The surface that the nanobody covered on the transcriptional regulator Rv3488 was formed by helices, strands and adjoining loops. The helical part exposed aromatic rings and prolines among small and polar residues, whereas the strands carried a cluster of arginines.

Target sequence: MREFQRAAVRLHILHHAADNEVHGAWLTQELSRHGYRVSPGTLYPTLHRLEADGLLVSEQRVVDGRARRVYRATPAGRAALTEDRRALEELAREVLGGQSHTAGNGT

Starting nanobody sequence: EVQLVESGGGLVQPGGSLTLSCAASGFTISYYDSAWYRQAPGKKRELVAGITYNGKPYYMDSVKGRFTISRDNAKNSVYLQMNSLRAEDTAVYYCATEIADPGASYGDFSTLWGQGTLVTVSS

Computed backbone of the complex, before any changes:
């Protein structure tokens, strides 16, 4: 499941960063609310890879006398998010469409 | 457990130099932006210098040209080289990183602080 979780974490990051500036600490909390246990050792390398790939941009801000890093999706990141959403919808239709009543309702 | 430990503080004459060290344990320091802060008696803790996760240093105007921050990823450590020290540089120096605490309340941010190391600049 590690690879699927990485893809889901990537999608969550792009989703939230597309509309707002986001902090690493906020993302950890938000992912946890969705049932993802994302360690700093997973989250921050993922953020750094997305920035290195040009999908995110970040800057440092000083808030209440403390330095904090905020992230935002680039136009390329927004395009990647749109592509990922299409792929997810098609995958869900293929994989889940024949099982939805059994998995969700038969238990 | 995650921890930052500062060292290298001491007594030095005006114009002298010191190197402060900040060793991280329990996490990879290069995943985060790191910074040095200082607090003089009766004053608020203030940002001094920092280094971004991708290695770009930055400095507050009061120390620019005199202090150099660096990071050694193999040693999991951040350093502050302080040159041309002045009496007003006398303070407790703290190393800090922003690290997410999974147990914190929503919207809360954790800053991991060391215990501090005292620098006294005195003739």
């Amino acid at each position: 499941m590690r690879e699927f979780q990485r893809a889901a974490v990537r999608l969550h990051i792009l989703h939230h960063a597309a509309d707002n500036e986001v902090h690493g600490a906020w993302l950890t909390q938000e992912l946890s609310r969705h049932g993802y246990r994302v360690s700093p050792g997973t989250l921050y390398p993922t953020l750094h890879r997305l920035e290195a790939d040009g999908l995110l941009v970040s800057e440092q801000r000083v808030v209440d006398g403390r330095a904090r890093r905020v992230y935002r999706a680039t136009p390329a990141g927004r395009a990647a998010l749109t592509e990922d959403r299409r792929a997810l919808e098609e995958l869900a239709r293929e994989v889940l469409g024949g099982q939805s009543h059994t998995a969700g309702n038969g238990t | 457990e995650v921890q930052l430990v500062e060292s290298g503080g001491g007594l030095v004459q005006p114009g002298g130099s010191l190197t402060l060290s900040c060793a991280a344990s329990g996490f990879t320091i290069s995943y985060y932006d790191s910074a040095w802060y200082r607090q003089a008696p009766g004053k608020k803790r203030e940002l001094v210098a920092g280094i971004t996760y991708n290695g770009k240093p930055y400095y507050m105007d009061s120390v620019k040209g005199r202090f150099t921050i660096s990071r050694d990823n193999a040693k999991n450590s951040v350093y502050l080289q302080m040159n041309s020290l002045r009496a007003e540089d006398t303070a407790v120096y703290y190393c800090a990183t922003e690290i997410a605490d999974p147990g914190a309340s929503y919207g809360d941010f954790s800053t991991l602080w060391g215990q501090g190391t005292l620098v006294t600049v005195s003739s």

Residues were numbered sequentially along each chain, without an antibody numbering scheme. On the target, the helical part included Ala25, Trp26, Pro40, Gly41, Tyr44, Pro45, His48 and Glu51, and the strands contributed Gln60, Val62, Arg66, Ala67, Arg68 and Arg69. Each step changed the best design so far, called the template, and was compared with it. All structures and binding outcomes were computed, and none was measured.

## Step 1: Position 106

With Tyr106 to Phe in CDR3, the binder was expected to bind about as tightly as the starting design. The starting design could not be placed reliably on the target, so the role of the tyrosine hydroxyl was unknown. In the variant, Phe106 made no consistent contact. The starting design remained the template.

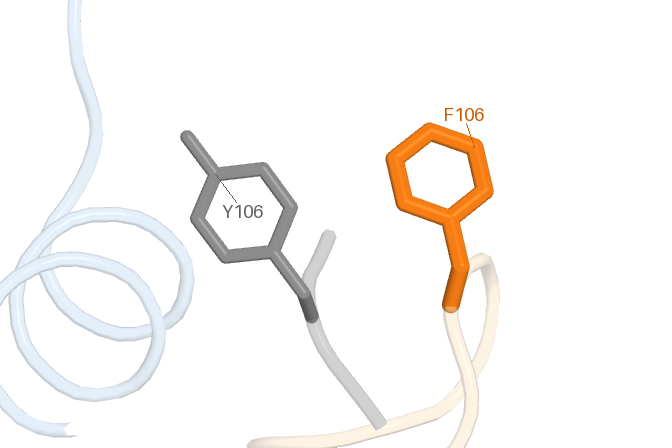
Tyr106 to Phe, with the old binder laid onto the new pose, the old side chain in gray and the new in orange; target residues, blue in other close-ups, were too distant to draw. These views use one predicted model apiece and draw its polar contacts as dashes; only those that persist from model to model count as bonds in the text.

## Step 2: Positions 32, 109 and 111

For the variant combining Tyr32 to Arg in CDR1 with Phe109 to Leu and Thr111 to Trp in CDR3, predicted binding deteriorated. Neither design had a dependable pose, so contacts could not explain the result. Added positive charge may have been unwelcome near an arginine-rich surface, but its effect could not be separated from the other changes.

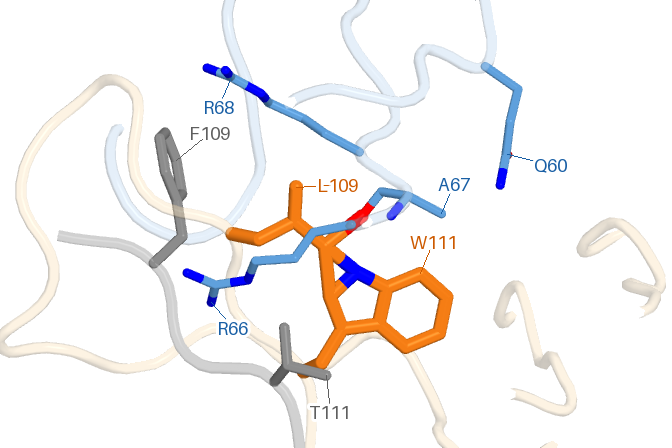
Phe109 to Leu and Thr111 to Trp near target Gln60, Arg66, Ala67 and Arg68, with the old binder laid onto the new pose.

## Step 3: Positions 52 and 106

Thr52 to Tyr in CDR2 and Tyr106 to Phe in CDR3, applied together, yielded a binder predicted to be looser. The binding mode was uncertain before and after. Because Phe106 alone had been neutral, the likelier cause was the replacement of a small threonine with a bulky ring at position 52.

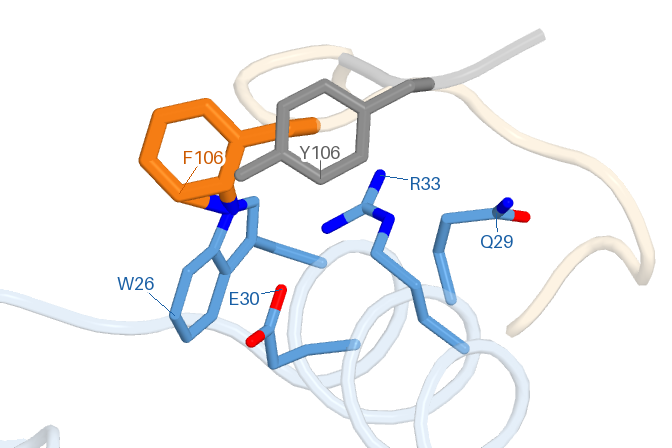
Tyr106 to Phe, with target Trp26, Gln29, Glu30 and Arg33.

## Step 4: Positions 33, 58 and 98

Carrying Asp33 to Trp in CDR1, Tyr58 to Asn in CDR2 and Glu98 to Gln in CDR3, the binder was predicted to bind worse than the template. No trustworthy contacts were available. The changes removed two negative charges that might have complemented the target's arginines, although they also removed one aromatic side chain and introduced another.

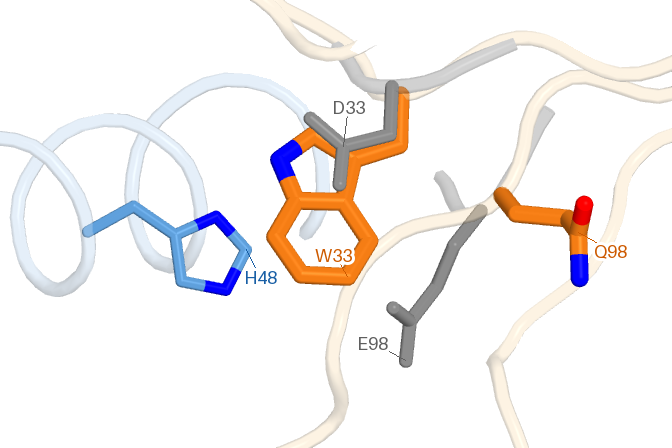
Glu98 to Gln and Asp33 to Trp near target His48, with the old binder laid onto the new pose.

## Step 5: Position 58

For Tyr58 to Leu in CDR2, the computed binding outlook was negative. This isolated change suggested that a branched aliphatic side chain was a poor substitute for the ring, though neither model was certain enough to show why. The template was still the starting design.

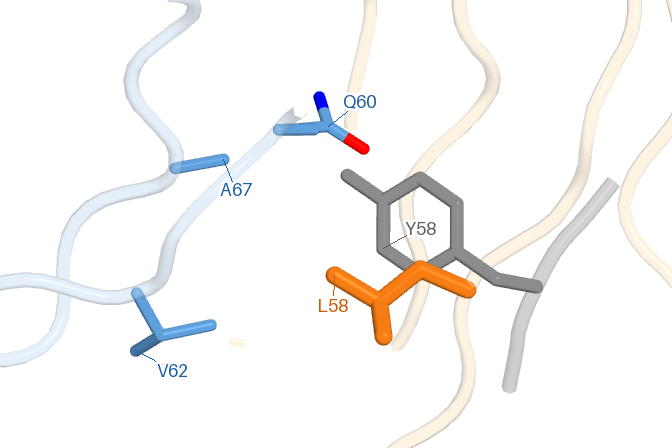
Tyr58 to Leu, with target Gln60, Val62 and Ala67.

## Step 6: Positions 109 and 111

As for Phe109 to Ala with Thr111 to Asp, both in CDR3, the binder was predicted to hold the target far more tightly. Where the template had lacked a reliable pose, the variant adopted a defined one. Binder Ala109 lay against target Arg68 and hydrogen-bonded to it through the backbone, while binder Asp111 formed a salt bridge with the same arginine.

The carboxylate plausibly supplied a partner for this basic patch, and removing the phenyl ring may have let the loop approach it. Neither change was tested alone. Both were carried forward in the new template.

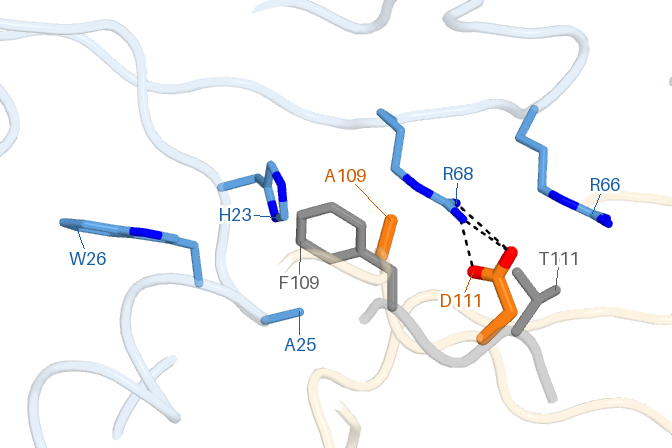
Phe109 to Ala and Thr111 to Asp, with target His23, Ala25, Trp26, Arg66 and Arg68.

## Step 7: Positions 58 and 100

With Tyr58 to His in CDR2 and Ala100 to Leu in CDR3, the binder was expected to bind far less tightly. In the template, Tyr58 rested on target Gln60, and binder Ala100 fitted against target Gly24, Ala25 and Tyr44, with a backbone hydrogen bond to Thr28. The variant could no longer be placed with confidence. Leucine may have been too large for the alanine's niche, although the smaller, more polar ring at position 58 could also have contributed.

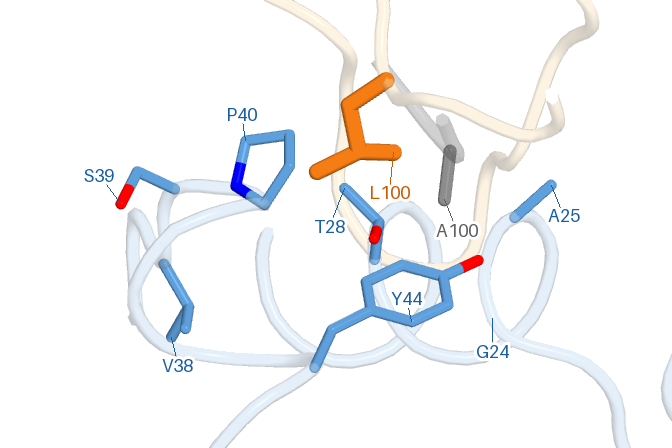
Ala100 to Leu among target Gly24, Ala25, Thr28, Pro40 and Tyr44, with the variant laid onto the template's pose.

## Step 8: Positions 99 and 110

For the CDR3 variant with Ile99 to Asn and Ser110 to Arg, modelled binding weakened. Binder Ile99 had contacted target Pro40, whereas Asn99 lay against Ala25 and Tyr44 and hydrogen-bonded to the latter. Binder Ser110 had grazed target Ala25, and Arg110 found no stable partner. Meanwhile, binder Ala100 lost its packing against target Gly24, Ala25 and Tyr44, suggesting that a disturbance of the loop outweighed the new hydrogen bond. Neither change was kept.

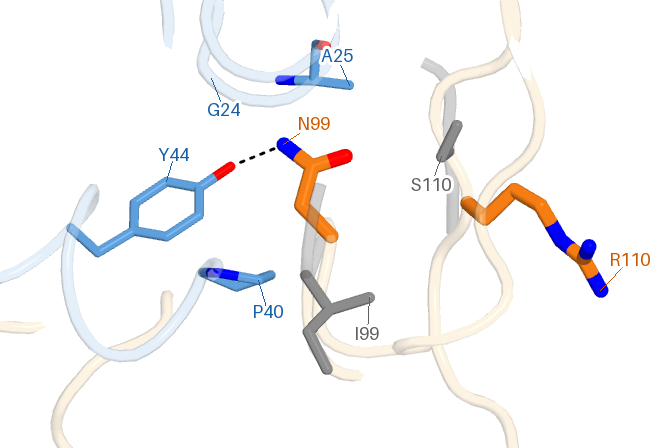
Ile99 to Asn and Ser110 to Arg, with target Gly24, Ala25, Pro40 and Tyr44.

## Step 9: Position 31

Tyr31 to Val, applied to CDR1, yielded a binder predicted to be tighter. The tyrosine had only brushed target Gly41, Tyr44, Pro45 and His48, whereas valine packed against Pro45. A compact hydrophobic side chain apparently matched the exposed proline ring better. Elsewhere, binder Ala100 exchanged its packing against target Gly24 for packing against Thr28. This variant became the template.

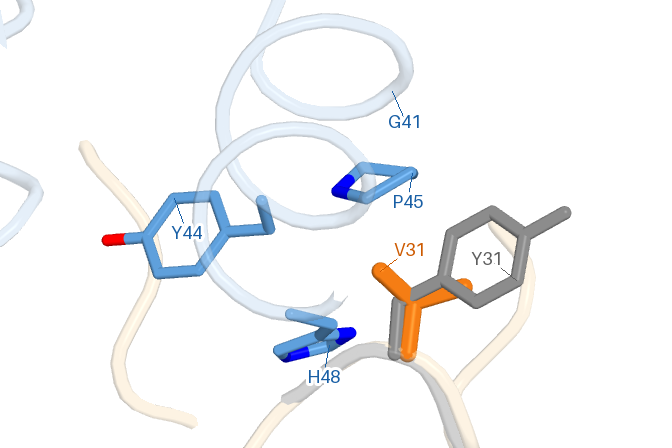
Tyr31 to Val, with target Gly41, Tyr44, Pro45 and His48.

## Step 10: Position 32

Carrying Tyr32 to Phe in CDR1, the binder was predicted to bind worse than the template. Both rings sat against target Pro40 and Tyr44, but only tyrosine could hydrogen-bond to the backbone of Gly41. Since the packing survived, the loss was most simply attributed to the missing hydroxyl, and tyrosine was retained.

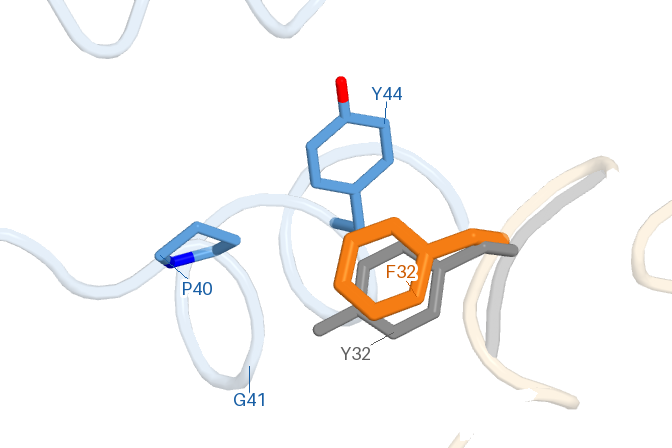
Tyr32 to Phe, with target Pro40, Gly41 and Tyr44.

## Step 11: Position 58

For Tyr58 to Leu, now in the current template, the predicted binding outlook was negative. The CDR2 tyrosine had packed against target Gln60, which leucine scarcely reached. A flat ring probably offered the glutamine a broader surface, and the agreement with step 5 suggested that hydrophobicity alone was insufficient here.

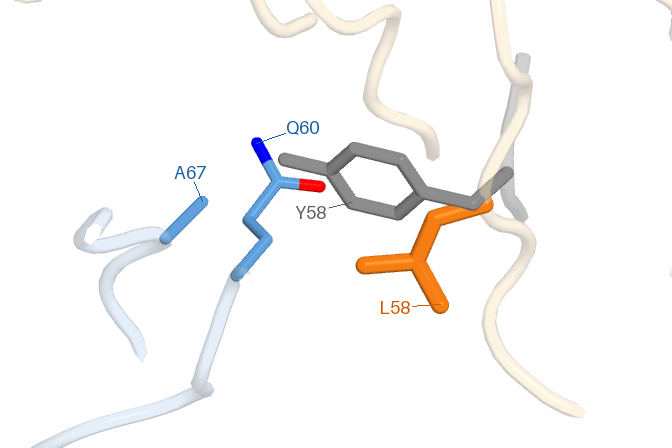
Tyr58 to Leu, with target Gln60 and Ala67.

## Step 12: Positions 33, 108 and 109

As for Asp33 to Gly in CDR1 with Asp108 to Pro and Ala109 to Phe in CDR3, the binder was predicted to bind far more loosely. Binder Asp33 had packed against target Arg69 and formed a salt bridge with it, and glycine preserved neither interaction. Binder Pro108 skimmed target Arg66, where aspartate had made no lasting contact, while Phe109 lost alanine's marginal contact with that arginine.

New contacts with target Gln60, through packing by binder Thr52 and a hydrogen bond from Tyr58, did not compensate. The lost salt bridge was a plausible cause, but proline's rigidity and the restored bulk at position 109 could not be excluded.

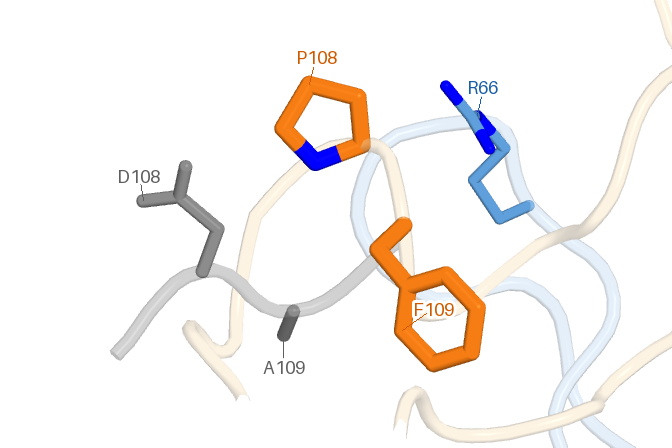
Asp108 to Pro and Ala109 to Phe near target Arg66, with the old binder laid onto the new pose.

## Step 13: Positions 33, 53 and 111

With Asp33 to Arg, Tyr53 to Phe and Asp111 to Asn, one in each CDR, the binder was expected to bind much less tightly. In the template, Asp33 paired with target Arg69, and binder Asp111 with target Arg66 and Arg68. Binder Tyr53 lay against target His48 and Arg69 and hydrogen-bonded to Glu51. The variant had no reliable pose. Reversing one charge, neutralizing another and deleting the hydroxyl probably dismantled this polar network, although the share of each was unknown.

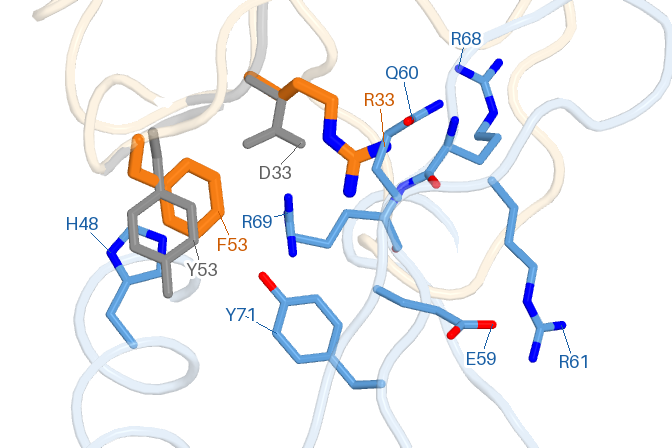
Tyr53 to Phe and Asp33 to Arg near target His48, Gln60, Arg68 and Arg69, with the variant laid onto the template's pose.

## Step 14: Positions 32, 58 and 107

For the variant with Tyr32 to Phe in CDR1, Tyr58 to Gln in CDR2 and Gly107 to Asp in CDR3, predicted binding deteriorated sharply. Binder Phe32 kept its packing against target Pro40 and Tyr44 but lacked the bond to Gly41, and binder Gln58 made only glancing contact with target Gln60. Position 107 traded a faint contact with target Gln29 for one with Arg68, without forming a salt bridge. The losses resembled those of steps 10 and 11 and may have accumulated. The template from step 9 stood.

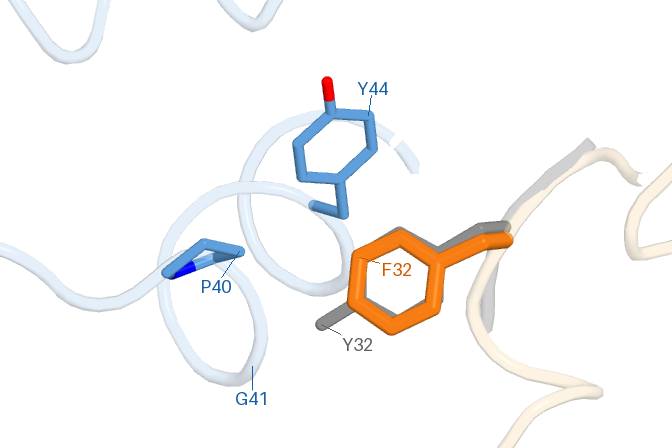
Tyr32 to Phe, with target Pro40, Gly41 and Tyr44.

## Step 15: Positions 58, 99 and 109

Tyr58 to Phe in CDR2, applied with Ile99 to Gly and Ala109 to Gly in CDR3, yielded a binder predicted to be tighter. Binder Phe58 kept the contact with target Gln60 and added one with Ala67, whose methyl group suited a nonpolar ring. Binder Gly99 only brushed target Pro40 and Tyr44, where isoleucine had packed against Pro40. Gly109 gave up the slight contact with target Arg66, and binder Ala100 no longer packed against target Thr28.

The added ring contact may have helped, or the glycines may have let CDR3 settle with less strain, but the contacts did not decide between these explanations. All three changes entered the template.

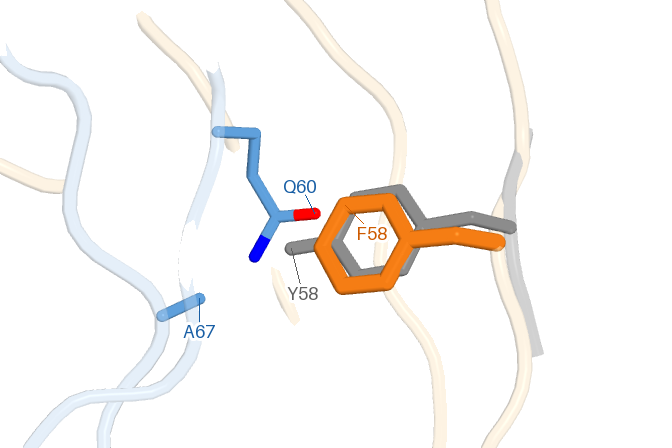
Tyr58 to Phe, with target Gln60 and Ala67.

## Step 16: Positions 33, 58 and 106

Carrying Asp33 to Gly in CDR1, Phe58 to Tyr in CDR2 and Tyr106 to Phe in CDR3, the binder was predicted to bind far worse than the template. Gly33 again lost the packing and salt bridge with target Arg69. Binder Tyr58 contacted and hydrogen-bonded to target Gln60 but left Ala67. Binder Tyr106 had rested against target His23 and Trp26, whereas Phe106 had no consistent partner.

Binder Leu47 also lost its packing against target Val62, and binder Asp111 its salt bridge with target Arg66. The damage was thus widespread and could not be assigned to one change. The neutrality of Phe106 in step 1, in a different background, did not establish that it was harmless here.

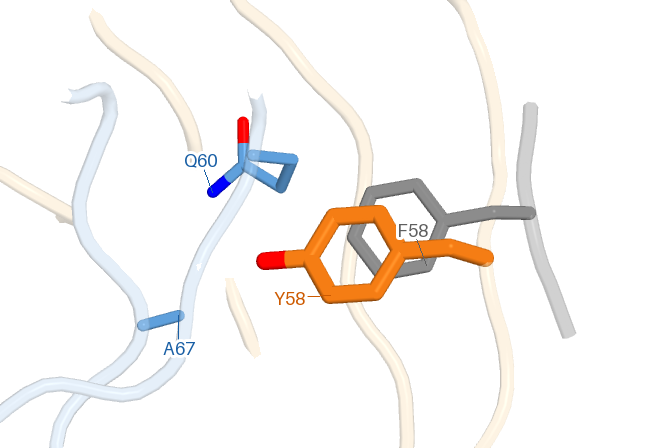
Phe58 to Tyr, with target Gln60 and Ala67.

## The resulting interface

The best design was that of step 15, which was predicted to bind far better than the start. It carried Tyr31 to Val, Tyr58 to Phe, Ile99 to Gly, Phe109 to Gly and Thr111 to Asp.

Final sequence: EVQLVESGGGLVQPGGSLTLSCAASGFTISVYDSAWYRQAPGKKRELVAGITYNGKPFYMDSVKGRFTISRDNAKNSVYLQMNSLRAEDTAVYYCATEGADPGASYGDGSDLWGQGTLVTVSS

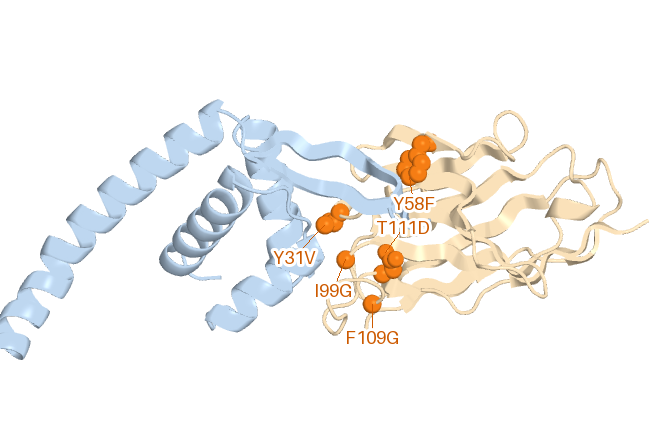
The final complex, with the target in pale blue, the binder in pale orange and the side chains that differ from the start as orange spheres.

In this confidently modelled interface, the predictions favored acidic side chains facing the target's arginines. Binder Asp33 paired with target Arg69, and binder Asp111 with target Arg66 and Arg68. The binder's Thr52, Glu98, Asp108 and Ser110, together with framework Tyr37 and Trp113, added packing and hydrogen bonds along the same strand. Nearby, an aromatic ring was favored at binder position 58 against target Gln60, while framework Leu47 covered target Val62 and Ala67.

On the helical side, the predictions favored a compact hydrophobic residue at binder position 31 against target Pro45, and a tyrosine at position 32 that both covered target Pro40 and Tyr44 and bonded to the Gly41 backbone. The best design also kept Tyr53 by target His48 and Glu51, Tyr106 by target His23 and Trp26, and small residues at positions 99, 100 and 109, although support for these came from combined changes.

The clearest choices to avoid, each tested alone, were tyrosine at binder position 31, phenylalanine at 32 and leucine at 58. With less certainty about individual causes, the predictions also disfavored bulk at positions 52, 100 and 109 and the removal of the carboxylates facing the arginine cluster.